# Fitting a nanobody to a ubiquitin-like protein

How can a binder bury greasy side chains on a surface interrupted by charges and polar groups? That is the problem at this site on a ubiquitin-like domain-containing protein from bdelloid rotifers, where hydrophobic strand residues lie among helices and loops bearing lysine, arginine and glutamate.

Target (possibly one domain of the protein): MHLTILHIPSKRCEQFEPFMIDVDPSFTIIQVKDKIAQYINVLPCDQFLSFEGRTLEDKHTLTSYENIKNGSNLWMVTCPEVIREKYHVFVSIHTTNNERNVIDLDIFYYDTVTQVKYAIYERTSIPMDQQRIVFAGKQIEDNRIFSNYGIQKDSTVHLIIRS

Starting nanobody: QVQLQESGGGLVQAGSSLRLACAATGSDELLVRTGWYRQAPGKQRGMVAIIFYDGDTLYADSVKGRFTISRDNAKNTVYLQMNSLKPEDTATYYCHAVYPSIPGGSPRINLYWGQGTQVTVSS

Co-folded model of the target and the binder:
Amino acid sequence: MHLTILHIPSKRCEQFEPFMIDVDPSFTIIQVKDKIAQYINVLPCDQFLSFEGRTLEDKHTLTSYENIKNGSNLWMVTCPEVIREKYHVFVSIHTTNNERNVIDLDIFYYDTVTQVKYAIYERTSIPMDQQRIVFAGKQIEDNRIFSNYGIQKDSTVHLIIRS
Amino acid sequence: QVQLQESGGGLVQAGSSLRLACAATGSDELLVRTGWYRQAPGKQRGMVAIIFYDGDTLYADSVKGRFTISRDNAKNTVYLQMNSLKPEDTATYYCHAVYPSIPGGSPRINLYWGQGTQVTVSS
């Protein structure tokens, strides 16, 4: 079975042009990733394969996906910074008596606002339900990915404590 | 589930400008990687521009200096400003978004595509 591999690069991975692999249809997705690693310098654990909007699972076979056939295109997302790296942010804490303290956190790019509030609670003992986080003049929402607000390395967010 | 909606395509003359927009909606907002790919008839879908979480950008050599990708995080929208358009830029333009999900505590990477918007550049 011939498959075309299309790449969405990460900052840490060289972009490569589309290439073809020849694989047995009975291969598991992890075996496909091993084959891809023979062509490019990307470990299977840094490869994330997608077909028609569906993420392919390592333990499944190619044949378990109904529409994957000879000549199919698979998208490979390389994303080590999302899975393995933390980035540094500052939290400026505004107490009810107008004192301000700054703490620093190392967080994952995929952490939710809820997970960041938990990290703040672990460091400060401030209950999560009393935490209001503001960035760029806007209160950020619990159910969102923290980095999605454009909070970058060494950014400062403001924590307002409410009773 | 993330949904991506492109807009701003059309038919223009060579040398003109267009601005594409891609608005993301869904239960989670994620901007690990977002950007634009394009596909001309009979060709593979190829990279145009990517904007990374930290604001760094990557461009295809064929569009460097002419196209600019930008993002409005408050609106969860990515833009592609296309200047000095050439007939060779004629394609369907697709936006994509990459973001993690953590079902059961294991990180996963999800790739989503928009439906595409047509850009046609006449000589």
């Amino acid at each position: 079975m011939h498959l075309t591999i299309l790449h969405i690069p990460s900052k840490r991975c060289e972009q490569f042009e589309p290439f073809m692999i020849d694989v047995d249809p009975s291969f598991t997705i992890i075996q496909v990733k091993d084959k891809i690693a023979q062509y490019i310098n990307v470990l299977p654990c840094d490869q994330f394969l997608s077909f028609e909007g569906r993420t392919l699972e390592d333990k499944h076979t190619l044949t378990s996906y109904e529409n994957i056939k000879n000549g199919s295109n698979l998208w490979m997302v390389t994303c080590p910074e999302v899975i393995r790296e933390k980035y540094h942010v500052f939290v400026s804490i505004h107490t009810t008596n107008n004192e301000r303290n700054v703490i620093d956190l190392d967080i994952f790019y995929y952490d939710t606002v809820t997970q960041v509030k938990y990290a703040i609670y672990e460091r400060t003992s401030i209950p999560m339900d009393q935490q209001r986080i503001v960035f760029a003049g806007k209160q950020i929402e619990d159910n969102r990915i923290f980095s999605n607000y454009g909070i970058q390395k060494d950014s400062t967010v403001h924590l307002i404590i409410r009773s | 589930q993330v949904q991506l909606q492109e807009s701003g395509g059309g038919l223009v003359q060579a040398g003109s400008s267009l601005r594409l927009a891609c608005a993301a909606t869904g239960s989670d907002e994620l901007l690990v990687r977002t950007g634009w790919y394009r596909q001309a008839p009979g060709k593979q879908r190829g990279m145009v521009a990517i904007i990374f979480y930290d604001g760094d950008t990557l461009y295809a050599d064929s569009v460097k200096g002419r196209f600019t990708i930008s993002r409005d995080n408050a609106k969860n929208t990515v833009y592609l400003q296309m200047n000095s358009l050439k007939p060779e830029d004629t394609a369907t333009y697709y936006c994509h978004a990459v973001y993690p999900s953590i079902p059961g505590g294991s990180p996963r990477i999800n790739l989503y595509w928009g439906q595409g918007t047509q850009v046609t550049v006449s000589s």

All structures and outcomes here are computed predictions, untested by experiment. Numbering runs sequentially along each chain and follows no antibody scheme. Each candidate carries substitutions in the binder and is compared with the working design, the best so far.

## D54F/I109R

Q: In CDR2, D54 forms a salt bridge with target K11. In CDR3, I109 packs against target F48, V77 and I83, and its backbone hydrogen-bonds to target T55. How does D54F/I109R affect predicted binding?

A: Negatively, by a wide margin. No reliable pose emerges. Losing a salt bridge and putting a charge on a hydrophobic patch could each be responsible.

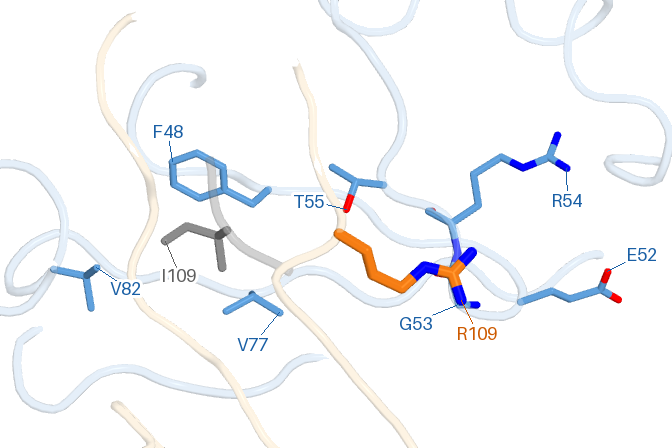
I109R laid onto the working design's pose near target F48, T55 and V77, with the old side chain gray, the new one orange and target residues blue. Here and below, any dashes link polar atoms that lie close in one sampled model; the text counts only contacts that most of the models share.

## L30Y/L111F

Q: L30 in CDR1 touches target I145, while L111 in CDR3 sits against target I8, S50, W75 and V77. After L30Y/L111F, does predicted binding go down?

A: Yes, steeply, and the placement becomes uncertain. A ring may be too bulky for the space at 111, though Y30 could also contribute.

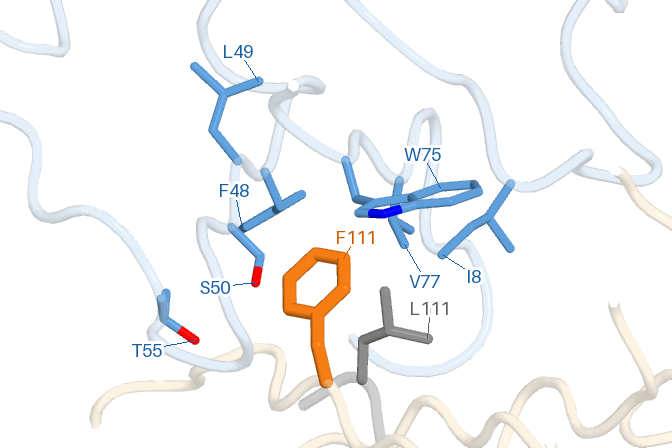
L111F beside target I8, S50, W75 and V77.

## L31S/I109W

Q: L31 in CDR1 has no steady target contact, whereas I109 lies on target F48, V77 and I83. Is L31S/I109W expected to help or hurt?

A: It hurts badly, leaving no trustworthy pose. Tryptophan may overfill the patch, but serine could also unsettle CDR1.

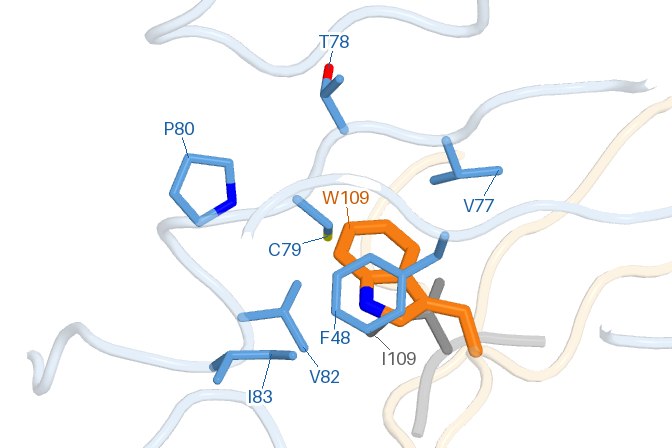
I109W laid onto the working design's pose near target F48, V77 and I83.

## V32M/L111Q

Q: V32 in CDR1 makes no consistent contact here, and L111 meets target I8, S50, W75 and V77. Does V32M/L111Q weaken or strengthen the modelled grip?

A: It weakens it greatly, and the binder finds no convincing position. Burying a polar amide among hydrophobic residues is a plausible cost, though M32 is not tested separately.

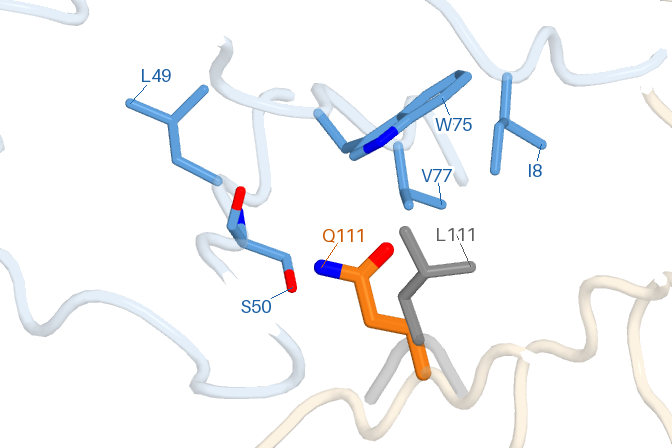
L111Q laid onto the working design's pose near target I8, W75 and V77.

## P100L

Q: P100 in CDR3 rests against target Y110. Is P100L predicted to be harmful or helpful?

A: Very helpful, apparently, and this candidate becomes the working design. L100 keeps target Y110 and also reaches target I83, probably covering hydrophobic surface that proline's compact ring cannot. Elsewhere, binder D28 gains a salt bridge to target R144 and binder L30 meets target Y109, while binder E29 and R33 lose packing against target R144 and P9, respectively.

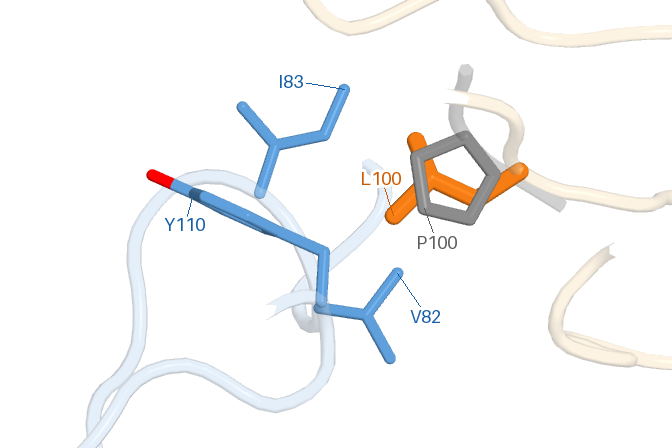
P100L beside target V82, I83 and Y110.

## V32F/D56Y

Q: V32 now touches target V82, and D56 in CDR2 packs and forms a salt bridge with target K11. In what direction, if any, does V32F/D56Y move predicted binding?

A: Downward. Both rings keep the same partners, but the salt bridge disappears. That loss is a likely cause, although crowding by F32 is possible.

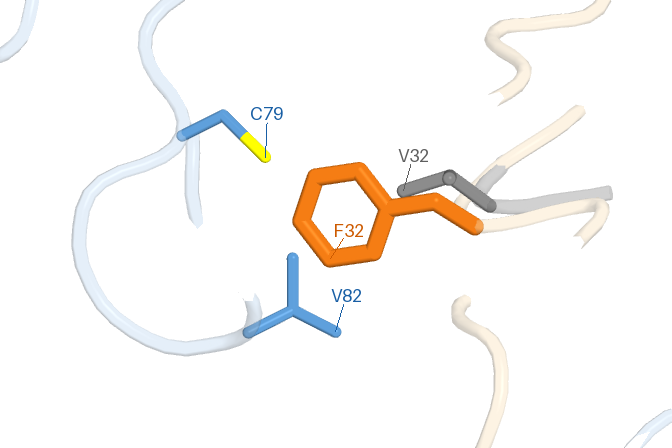
V32F beside target C79 and V82.

## L58M

Q: L58 in CDR2 leans on target P9. How is modelled binding affected by L58M?

A: It isn't, really, so leucine stays. Methionine touches the same proline, suggesting that either hydrophobic chain serves.

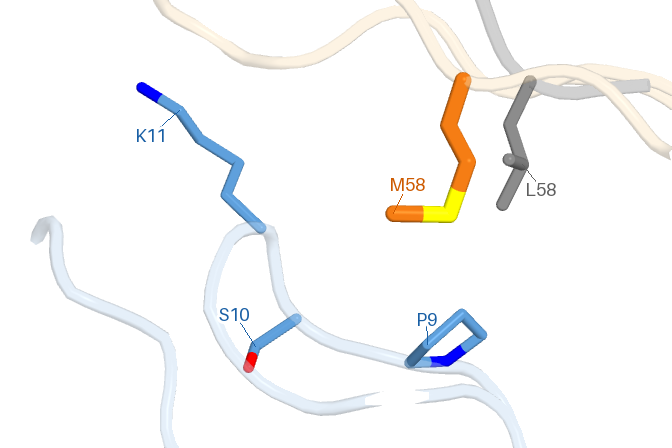
L58M beside target P9, S10 and K11.

## F52M

Q: F52 in CDR2 covers target S10 and K11. Does predicted binding fall after F52M?

A: No, it stays about level, and phenylalanine is retained. Methionine covers both residues too, so an aromatic ring seems unnecessary.

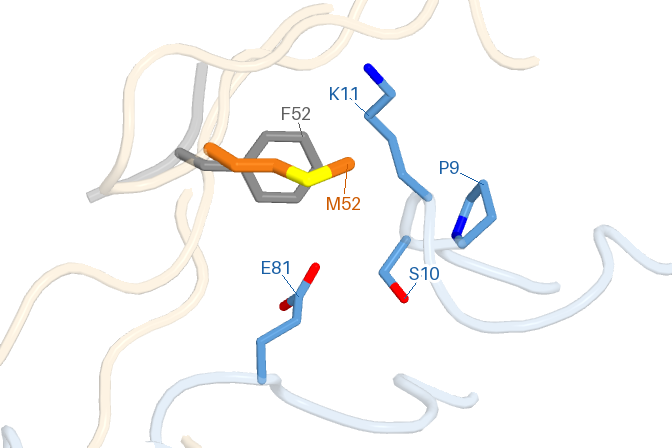
F52M beside target P9, S10 and K11.

## L111V

Q: In the working design, L111 contacts target I8, S50 and W75. Does L111V help or hurt computed binding?

A: It hurts. Valine keeps target I8 and S50 but loses W75, probably because it is too short. Binder R33 also trades target S10 and two backbone hydrogen bonds for packing on target I8, and binder Y53 picks up target K11 and E85. This lone substitution shows that position 111 matters in itself.

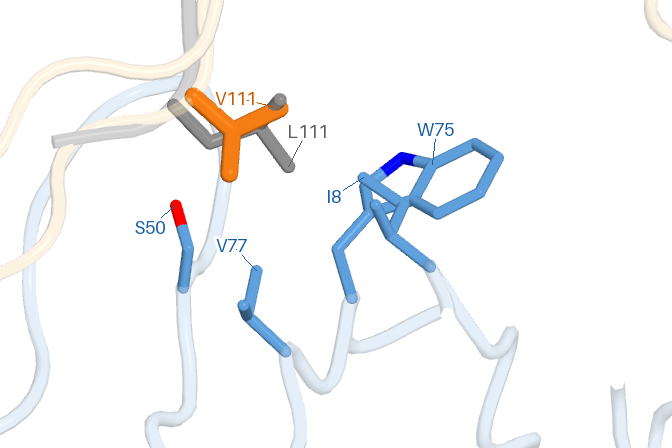
L111V beside target I8, S50, W75 and V77.

## R33Y/L100I

Q: R33 in CDR1 hydrogen-bonds to the backbone of target I8, P9 and T78 and touches target S10. L100 spans target I83 and Y110. Does R33Y/L100I weaken or strengthen the predicted grip?

A: It weakens it. Y33 contacts only target I8, and I100 only target I83. Binder Y37 loses target H7 and I8, and binder V98 loses target V77. The ring may displace its neighbors, or isoleucine's earlier branch may fit poorly at 100.

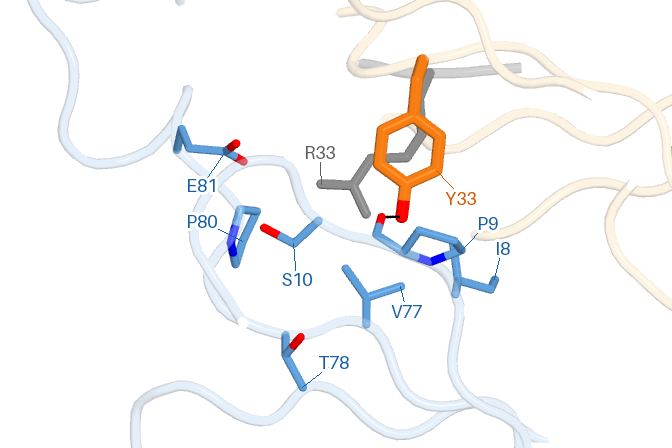
R33Y beside target I8, P9, S10 and T78.

## L30K/F52Y

Q: L30 now lies against target V82, Y109 and I145, and F52 against target S10 and K11. Is L30K/F52Y harmful or helpful in the prediction?

A: Neither, apparently, and it is not adopted. K30 retains only target Y109. Y52 keeps its packing and adds a hydrogen bond to the backbone of target P9, while binder P107 meets target Y110. Gains may offset losses, or both substitutions may simply be tolerated.

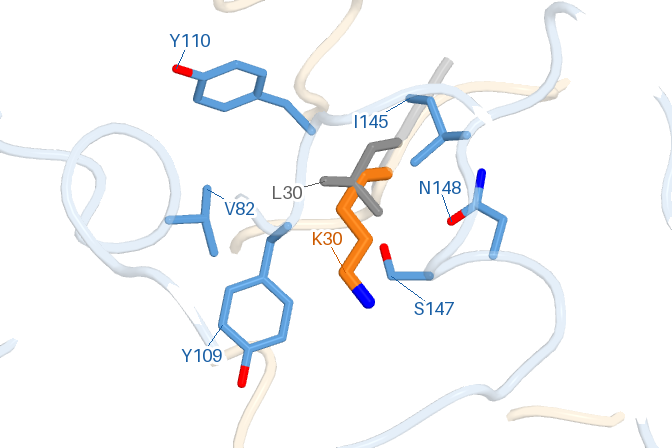
L30K beside target V82, Y109 and I145.

## R33L/V98A

Q: R33 binds the backbone of target I8, P9 and T78 and touches target S10, while V98 in CDR3 touches target V77. Which way, if any, does R33L/V98A move predicted binding?

A: Upward, and both substitutions join P100L in the working design. L33 packs on target I8, and A98 has no steady contact. Binder Y37 gains a hydrogen bond to target Q15 and binder D54 packs on target K11, while binder I109 loses its backbone bond to target T55.

The contacts alone do not explain the gain. Arginine's hydrogen bonds may barely repay the cost of burying its charge, and smaller side chains may settle more easily than the Y33 ring does. Neither substitution can be credited alone.

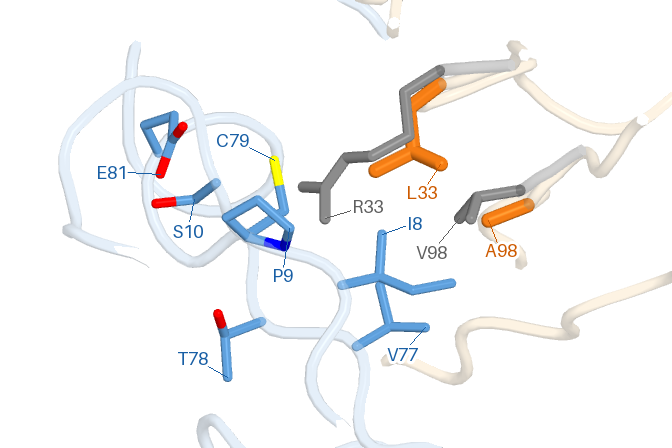
R33L/V98A beside target I8, P9, V77 and T78.

## L30S

Q: L30 now packs against target Y109, Y110 and I145. How does L30S affect computed binding?

A: Negatively. Serine still touches target Y110 and I145 and hydrogen-bonds to the backbone of target Y109. Binder Y53 gains a hydrogen bond to target E85, while binder Y37 loses its bond to target Q15. Serine probably buries too little surface, whereas the lysine tried earlier at least offers a long carbon chain.

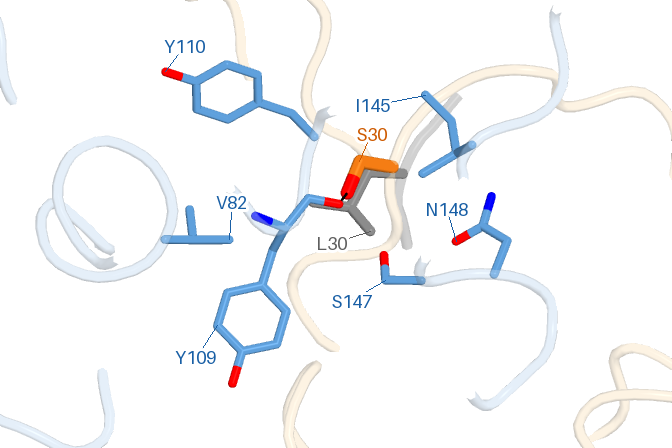
L30S beside target Y109, Y110 and I145.

## L30V/Y53F

Q: L30 touches target Y109, Y110 and I145. Y53 in CDR2 packs on target K11, E81, V82 and Y109, and its backbone hydrogen-bonds to target Q152. Does predicted binding drop after L30V/Y53F?

A: Yes, it drops. V30 keeps all of leucine's partners, but F53 loses target K11 and Q152, and binder Y37 loses target Q15. Tyrosine's hydroxyl may suit these partly charged surroundings, or valine may pack less fully.

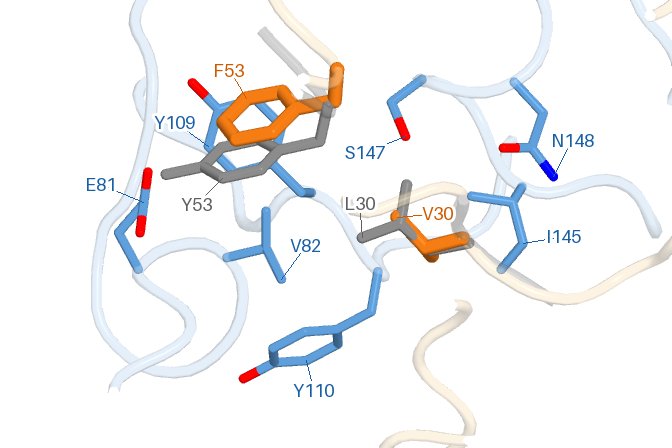
L30V/Y53F beside target E81, V82, Y109, Y110 and I145.

## G55H/L111T

Q: G55 in CDR2 has no regular partner, while L111 contacts target I8, S50, W75 and V77. Is G55H/L111T expected to help or hurt?

A: It hurts severely. H55 packs and hydrogen-bonds with target Q152, but T111 has only a hydrogen bond to target S50. In the framework, Y37 loses its bonds to target H7 and Q15, and W113 loses target I8. Lost hydrophobic packing at 111 is the likely cause, consistent with valine's result, though replacing a flexible glycine may add strain.

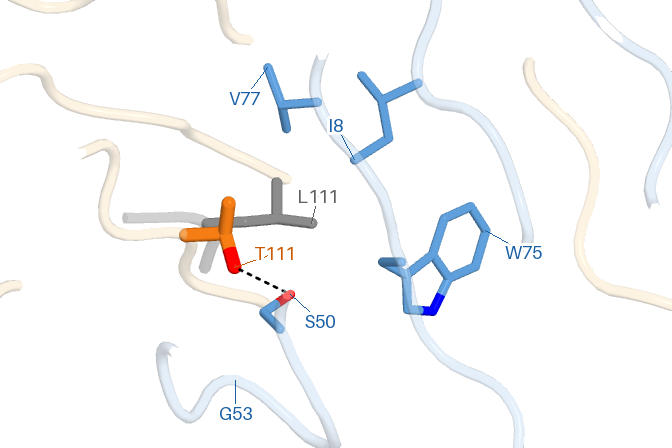
L111T beside target I8, S50, W75 and V77.

## F52Y/D54R

Q: F52 covers target S10 and K11. D54 packs against target K11 and Y109 and forms a salt bridge with that lysine. Does F52Y/D54R weaken or strengthen the modelled grip?

A: It weakens it. Y52 adds packing and a hydrogen bond to the backbone of target P9, while R54 gives up aspartate's partners for a salt bridge with target E85. Binder Y37 loses target Q15, and binder Y53 loses target E81. Since F52Y also appears in a neutral candidate, the charge reversal beside target K11 is the likelier cause.

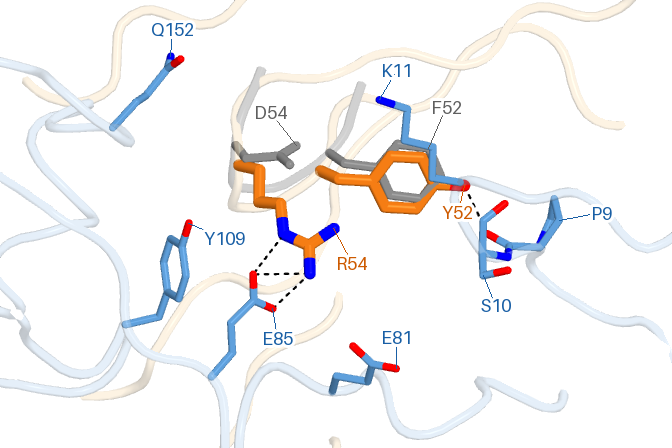
F52Y/D54R beside target P9, S10, K11 and E85.

## What this target wants

The best design carries R33L/V98A/P100L. It is predicted to bind far better than the starting nanobody, with a confidently modelled interface.

Final sequence: QVQLQESGGGLVQAGSSLRLACAATGSDELLVLTGWYRQAPGKQRGMVAIIFYDGDTLYADSVKGRFTISRDNAKNTVYLQMNSLKPEDTATYYCHAAYLSIPGGSPRINLYWGQGTQVTVSS

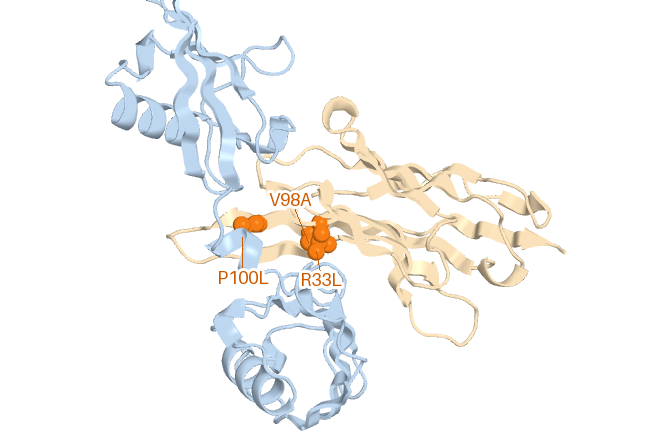
The whole final complex, with the target pale blue, the binder pale orange and side chains that differ from the start as orange spheres.

The predictions favor medium-sized aliphatic side chains on the target's hydrophobic patches. Binder L111 covers target I8, W75 and V77, with framework Y37 and W113 also on the first two. Binder I109 covers target F48 and V77. Leucine at 100, spanning target I83 and Y110, brings the largest predicted gain, and L33 with A98 is favored as a pair. Position 30 appears to need a side chain long enough to pack well against target Y109.

Around these patches, the predictions favor keeping binder D54 and D56 beside target K11, and Y53 next to target E81 and V82, although the evidence comes from paired substitutions. Binder D28 and R108 form untested salt bridges with target R144 and E57. Positions 52 and 58 tolerate methionine.

The predictions argue against shortening L111 or L30 and, less directly, against bulky rings or polar groups at 109 and 111 and removing negative charge near target K11. Extra hydrogen bonds are a poor guide here, since several candidates gain one and are still predicted to bind worse.